The target is thioredoxin from Thermoproteaceae.

Target sequence: MESNTSNELELILRKKAAELLARRGRGDCCTTRYPVAYEVQSLEELNRAVKSCRISFVMFFGRVCPYCRAFDPIFRHVGSKYQEVANFVKAEVERFAFTAAALGIMGTPTTFAFVDGAPADALPGFAIAPVFEEFVQRHLQRARCA

Starting binder sequence: DKLRELRNGYVAKHGIRPSEYRLFRSKLSRYVNLIVYVRGGKTYAVVLHARRNSVQSEEVNDDSLAFYLSLFEEIPQ

Co-folded model of the target and the binder:
Amino acid sequence: MESNTSNELELILRKKAAELLARRGRGDCCTTRYPVAYEVQSLEELNRAVKSCRISFVMFFGRVCPYCRAFDPIFRHVGSKYQEVANFVKAEVERFAFTAAALGIMGTPTTFAFVDGAPADALPGFAIAPVFEEFVQRHLQRARCA
Amino acid sequence: DKLRELRNGYVAKHGIRPSEYRLFRSKLSRYVNLIVYVRGGKTYAVVLHARRNSVQSEEVNDDSLAFYLSLFEEIPQ
């Protein structure tokens, strides 16, 4: 009789499917996602991006900025790991000068965490991948997106 | 107080009386204030940044004003 083995496999597969559905239901953190490191071009676009996920990370950068060039691959790497549950977008400070000033940004790069469309935390300056990932994970966990 | 100095310079330059603007402080940085005023049917927001020693103004619509005001809390002049 092979029904025991077939039933056991079916139960394993059903349990896996239920776990995936439970994760999706609890962690449905985005309605629309942006490509990792997508560069927003206006405050209207920034506002849409940070409101499309419970958690978004916005890297404010300058075009002539060695630390920004060094941080960009780290931002992209960590962003690609979490792109299913948060937006990772970029904003050029020259295009966003007023917004950057309103946010109190003193230099670039500076990465803001937005929670429910509002800025909640900032990581000023260059950060190595473990430090940036810890910053990301902290906010995802608080929002129940990780 | 650098923020007061920046504010006073801006409002004097643009002829803005105390009754014509509202003052806000940043929730995110003690070095940043905002003033908002209406002139000629247009709404202006002005960021005062003590550490940058800078004053930046922008005409705002309702959506951008709501975004910026969410970063600030109103304070008395």

All structures and outcomes here are computed predictions, not measurements of binding.

## Mutant 1: A45I and S57H

With A45I in binder strand 3 and S57H in strand 4, the modelled interface deteriorates sharply from the starting design. Ile45 lies against target Phe98 as alanine did, and position 57 only grazes that ring with either side chain. Elsewhere, binder Leu28 loses target Leu103. The branched isoleucine may be too bulky beside Phe98, but the contacts explain little, and neither mutation is tested alone.

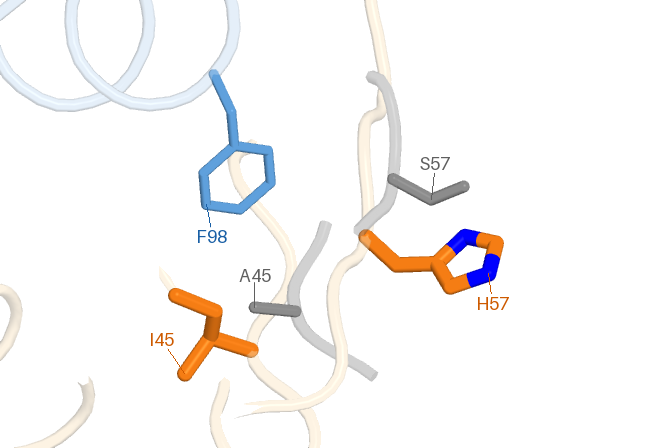
A45I and S57H beside target Phe98, with old side chains in gray, new ones in orange and target residues in blue. The close-ups each come from a single predicted structure, whose polar contacts are dashed; the text follows the consensus of the predictions, so the two can differ.

## Mutant 2: Q56M and Y68I

Pairing Q56M in strand 4 with Y68I in helix 2 makes the modelled interface deteriorate. Met56 keeps target Phe98 and adds Ala97, while binder Asn61 gains a hydrogen bond to target Glu44. Ile68, however, retains only Phe98, giving up the tyrosine's contacts with target Leu43, Thr99 and Ala102 and its hydrogen bond to Thr99. That loss probably outweighs the gains.

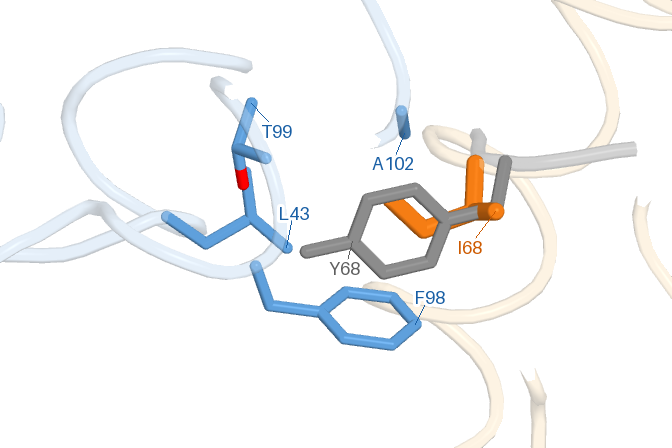
Y68I with target Leu43, Phe98, Thr99 and Ala102.

## Mutant 3: F67V

F67V, in helix 2, causes a large deterioration of the modelled interface. Phe67 spans target Leu43, Thr99 and Phe114, whereas the valine mutant cannot be placed reliably on the target. The ring seems to be an anchor that a short side chain cannot replace.

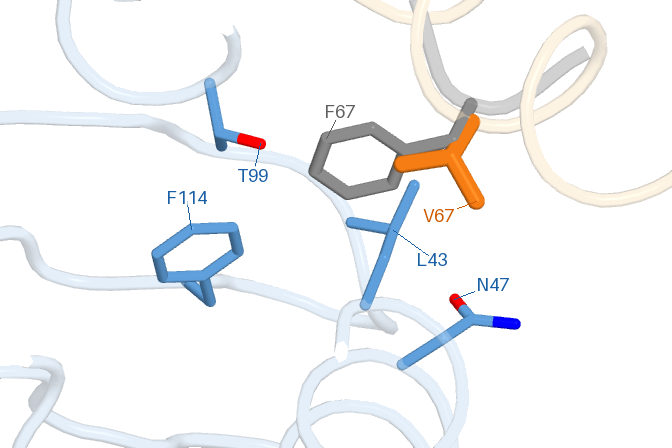
F67V with target Leu43, Asn47, Thr99 and Phe114.

## Mutant 4: Q56M and E58K

When Q56M comes with E58K, also in strand 4, the modelled interface improves, and this becomes the running best. Methionine again covers target Ala97 and Phe98, where glutamine met only Phe98, and Lys58 rests on Phe98 as glutamate did. A flexible nonpolar side chain plausibly suits this hydrophobic helix face, though the charge reversal may contribute too. The result also points to Y68I as the liability in mutant 2.

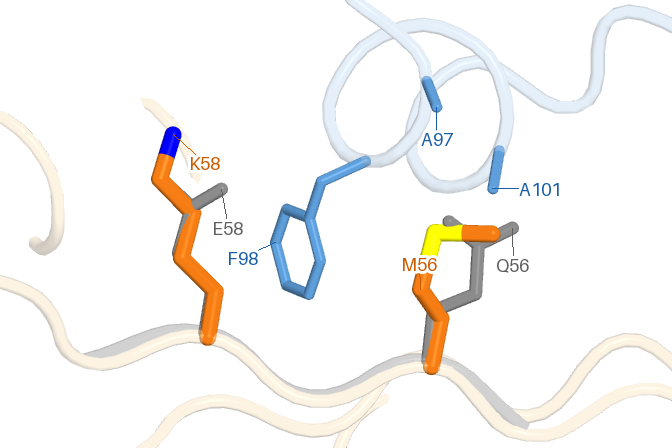
Q56M and E58K beside target Ala97, Phe98 and Ala101.

## Mutant 5: V47F and R52K

V47F in strand 3 and R52K in the following loop make the modelled interface deteriorate badly. Both keep their target partners: Phe98, Ala101 and Ala102 for position 47, and Met106 and the Ile105 backbone for position 52. Although binder His49 gains target Met106, binder Ala45 loses Phe98, Phe67 loses Phe114, and Tyr68 loses its hydrogen bond to Thr99. These scattered losses suggest that the larger ring wedges the surfaces apart, though R52K cannot be excluded.

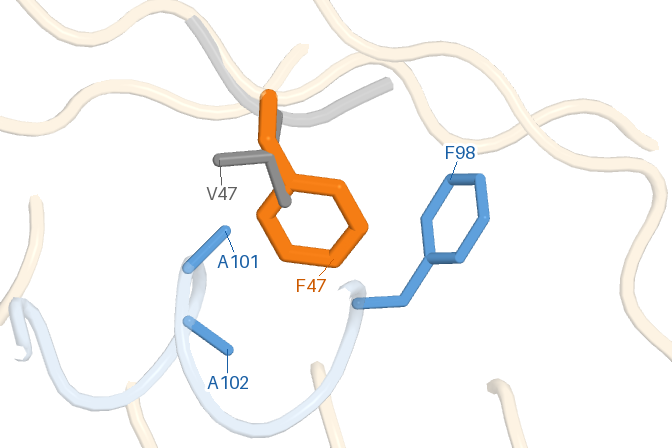
V47F against target Phe98, Ala101 and Ala102.

## Mutant 6: S64I

With S64I in helix 2, the modelled interface deteriorates. Serine hardly reaches target Leu43, while isoleucine contacts both Leu43 and Glu44. Binder Val32 and His49 also pick up target Ala102 and Ala101, respectively. Added contacts do not explain a setback, but a nonpolar group beside the Glu44 carboxylate may be unfavorable.

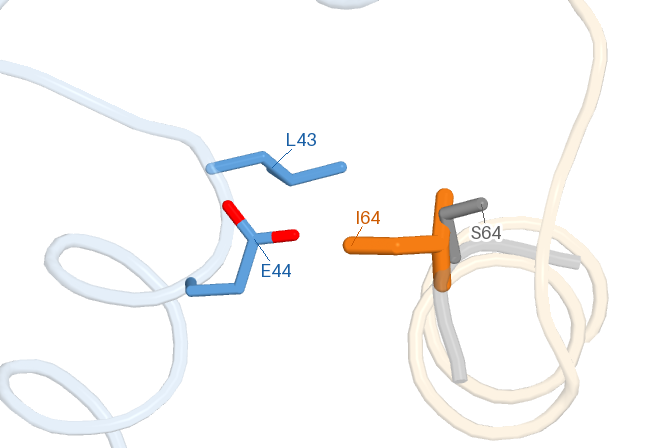
S64I beside target Leu43 and Glu44.

## Mutant 7: N61S and F67A

Combining the loop mutation N61S with F67A in helix 2 brings a severe deterioration of the modelled interface. Position 61 only brushes target Glu44, before and after. Ala67 keeps target Leu43 but loses Thr99 and Phe114, and binder Tyr68 and Leu71 both come away from target Ala102. Given F67V, the missing ring is the likely cause.

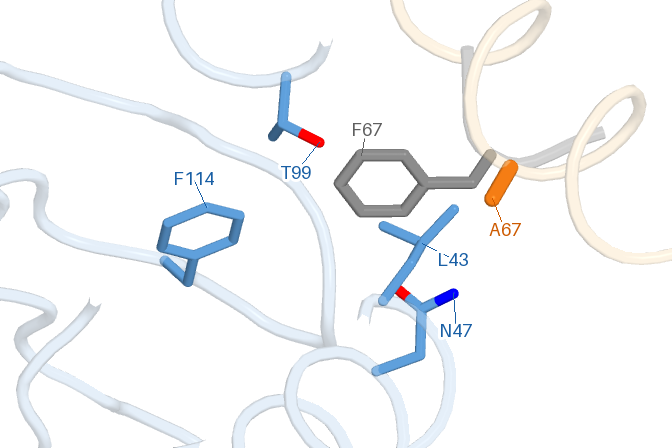
F67A with target Leu43, Asn47, Thr99 and Phe114.

## Mutant 8: L28Y and L71E

L28Y in a binder loop joins L71E in helix 2, and the modelled interface deteriorates. Tyr28 trades target Leu103 for Ala120 and stays on Pro119, adding a hydrogen bond to its backbone. Glu71 loses target Ala102 but remains against Leu103 and Pro119. A charge on that nonpolar patch is probably costly, although the tyrosine may share the blame.

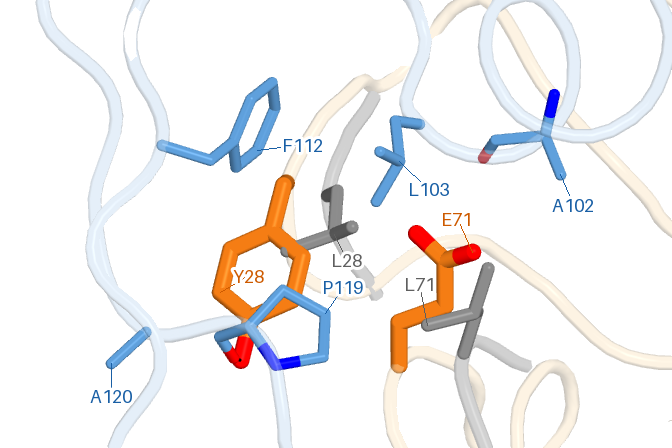
L71E and L28Y with target Ala102, Leu103, Phe112, Pro119 and Ala120.

## Mutant 9: R52W and S64W

Two tryptophans, R52W in the loop and S64W in helix 2, make the modelled interface deteriorate. Trp52 keeps the hydrogen bond to the target Ile105 backbone, adds one to the Met106 backbone, and shifts its packing from Met106 to Ala100, Ala101 and Ile105. Trp64 reaches target Leu43 and Asn47. Meanwhile, binder Leu28 loses target Pro119 and binder Tyr68 loses Leu43, so the new bulk may come at the expense of existing packing.

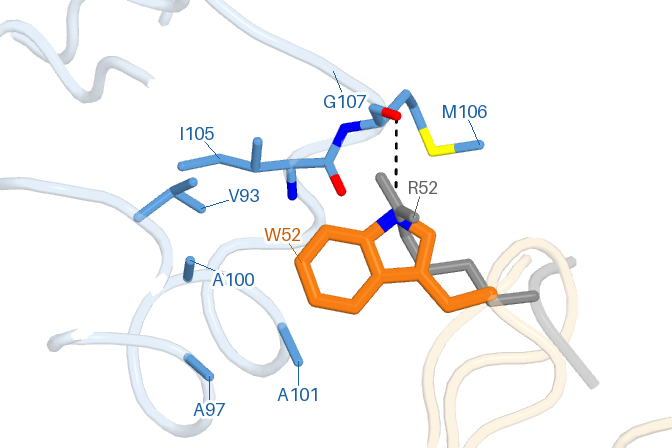
R52W among target Val93, Ala97, Ala100, Ala101, Ile105, Met106 and Gly107.

## Mutant 10: Y68Q

On its own, Y68Q in helix 2 makes the modelled interface deteriorate steeply. Glutamine still touches target Phe98 and hydrogen-bonds to Thr99, but the packing against Leu43, Thr99 and Ala102 is gone. Together with Y68I, this suggests that neither a hydrogen bond nor a smaller hydrophobic group substitutes for the broad aromatic ring.

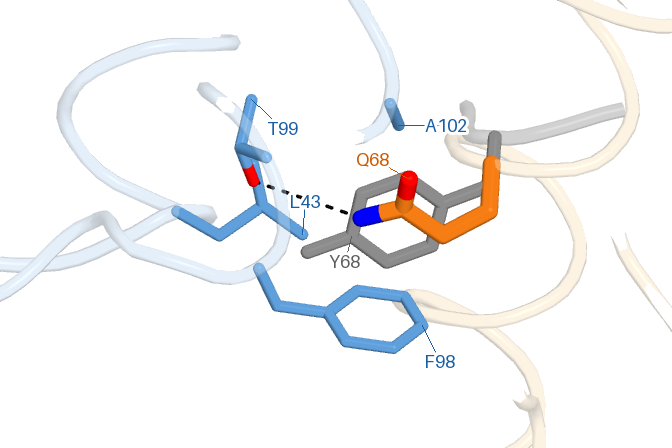
Y68Q with target Leu43, Phe98, Thr99 and Ala102.

## Mutant 11: F72N

F72N, in strand 5, leaves the modelled interface about the same and is not carried forward. Phe72 touches only target Ala102, and asparagine makes no lasting contact. Unlike the rings at binder positions 67 and 68, this one appears dispensable.

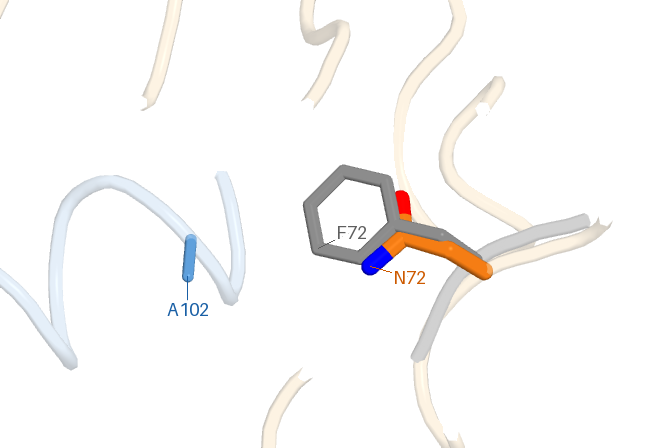
F72N near target Ala102.

## Mutant 12: L28F and M56I

With L28F in the loop and M56I in strand 4, the modelled interface deteriorates. Phe28 keeps target Pro119 and exchanges Leu103 for Phe112 and Ala120. Ile56 holds target Phe98 but loses Ala97, and binder Tyr68 loses target Ala102. Isoleucine may lack methionine's reach, or position 28 may take rings poorly; this pair cannot separate the two.

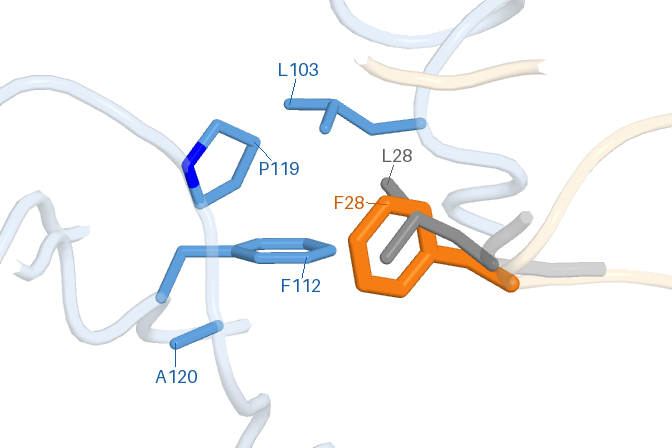
L28F with target Leu103, Phe112, Pro119 and Ala120.

## Mutant 13: S26A and S64Q

S26A in strand 1 and S64Q in helix 2 improve the modelled interface, and both enter the running best. Position 26 still only skims target Ala102. Gln64, longer than serine, lies along target Leu43 and hydrogen-bonds to Glu44, so its polar tip may suit this spot better than isoleucine does. Binder Leu28 also leaves target Leu103 for Phe112, Ala120 and Asp121, while binder Tyr68 loses Ala102. Either mutation could drive these shifts.

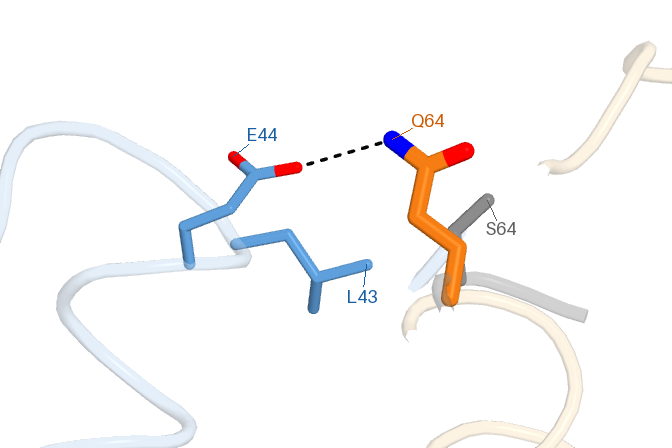
S64Q beside target Leu43 and Glu44.

## Mutant 14: A12S and F24Y

After A12S in helix 1 and F24Y in strand 1, the modelled interface is essentially unchanged, and neither is kept. Position 12 has no stable target contact either way. Phe24 has none either, and tyrosine merely grazes target Leu13, so both sites seem peripheral.

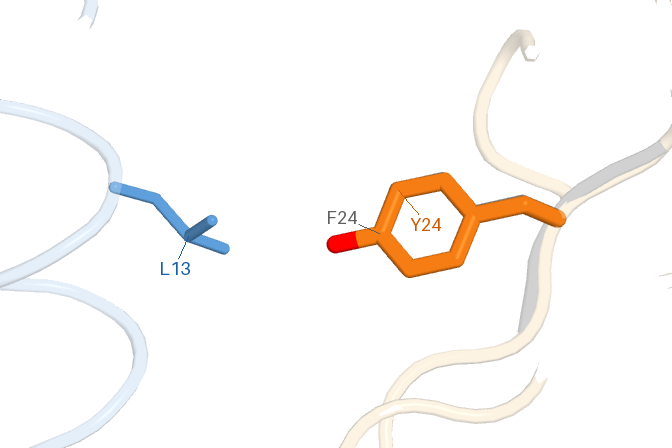
F24Y near target Leu13, with the old binder superimposed on the new pose.

## Mutant 15: R51V

The loop mutation R51V makes little difference to the modelled interface, so the running best stands. Valine contacts target Met106 as arginine did, although binder Arg52 stops packing against it. The charge at position 51 apparently matters little.

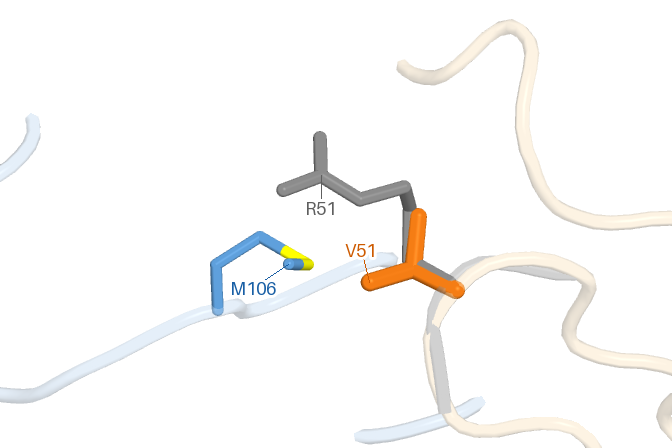
R51V beside target Met106.

## Mutant 16: L71F

With L71F in helix 2, the modelled interface improves, giving a new running best. Phenylalanine preserves leucine's contacts with target Ala102, Leu103 and Pro119 and extends to Thr99. Nearby, binder Phe67 gains target Val50, and binder Ser70 gains target Ala118. The ring probably fills this largely nonpolar space between helix and loop more completely.

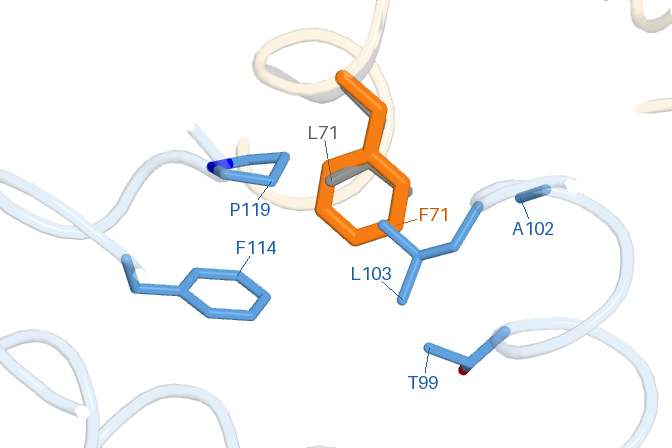
L71F among target Thr99, Ala102, Leu103, Phe114 and Pro119.

## Mutant 17: F71L and F72Y

When the reversal F71L is combined with F72Y in strand 5, the modelled interface deteriorates. Leu71 gives up target Thr99, while Tyr72 stays on Ala102 and adds a hydrogen bond to its backbone. Binder Tyr68 regains Ala102, but binder Val32, His49 and Phe67 lose target Ala102, Ala101 and Leu46, respectively. In light of mutant 16, removing Phe71 is the simplest explanation.

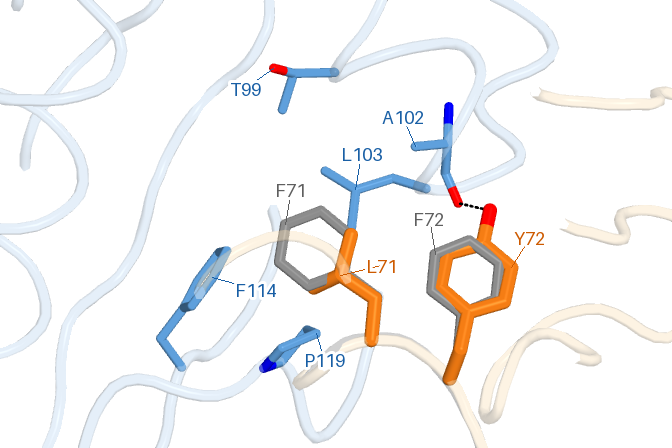
F71L and F72Y with target Thr99, Ala102, Leu103, Phe114 and Pro119.

## Mutant 18: H49G and Q64E

With H49G in strand 3 and Q64E in helix 2, the modelled interface holds roughly steady, and neither is retained. Glycine loses histidine's contact with target Ala101, and binder Arg52 loses its hydrogen bond to the target Ile105 backbone, suggesting that neither is essential. Glu64 lies against target Leu43 as glutamine did.

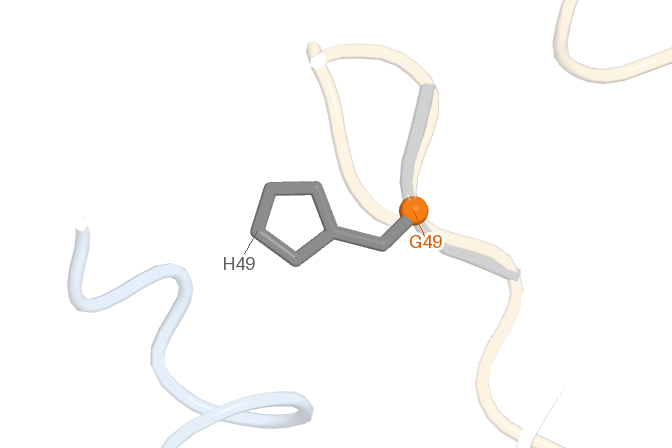
H49G with the old binder superimposed on the new pose and no target residue close enough to draw.

## The overall best and what this target wants

Mutant 16 is the overall best. It carries S26A, Q56M, E58K, S64Q and L71F, and its modelled interface is confidently predicted and greatly improved over the start.

Final binder sequence: DKLRELRNGYVAKHGIRPSEYRLFRAKLSRYVNLIVYVRGGKTYAVVLHARRNSVMSKEVNDDQLAFYLSFFEEIPQ

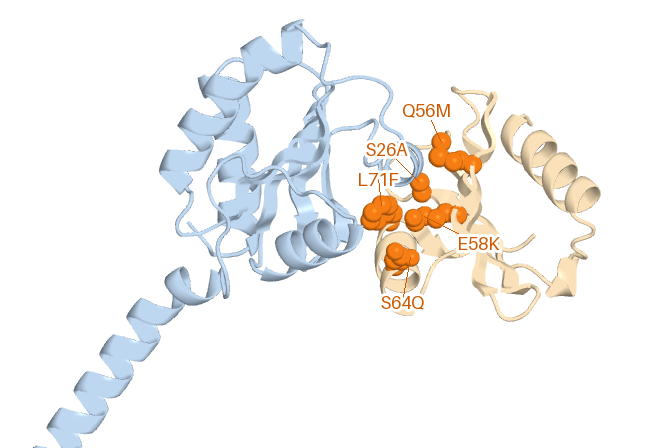
The final complex, with the target in pale blue, the binder in pale orange and side chains that differ from the start as orange spheres.

Above all, the predictions favor three aromatic residues on binder helix 2. In the final model, Phe67 covers target Leu43, Leu46, Asn47, Val50 and Phe114. Tyr68 bridges target Leu43 and Phe98 and hydrogen-bonds to Thr99, while Phe71 sits among target Thr99, Ala102, Leu103 and Pro119. At binder position 64, they lean toward a long polar side chain such as glutamine.

Across the target helix from Ala97 to Ala102, the favored binder sheet has small Ala45 and Val47, with flexible Met56 and Lys58 supported as a pair. Leucine remains the preferred choice at binder position 28, against the target loop around Pro119. Binder positions 49, 51 and 72 appear more forgiving.

The predictions argue most clearly against shrinking binder positions 67, 68 or 71, or putting a bulky hydrophobic residue at 64. Paired mutations also caution, less conclusively, against extra bulk at 45 or 47, rings at 28 or 52, and a negative charge at 71. Added contacts alone do not ensure a better modelled interface, particularly when they disturb the packing of helix 2.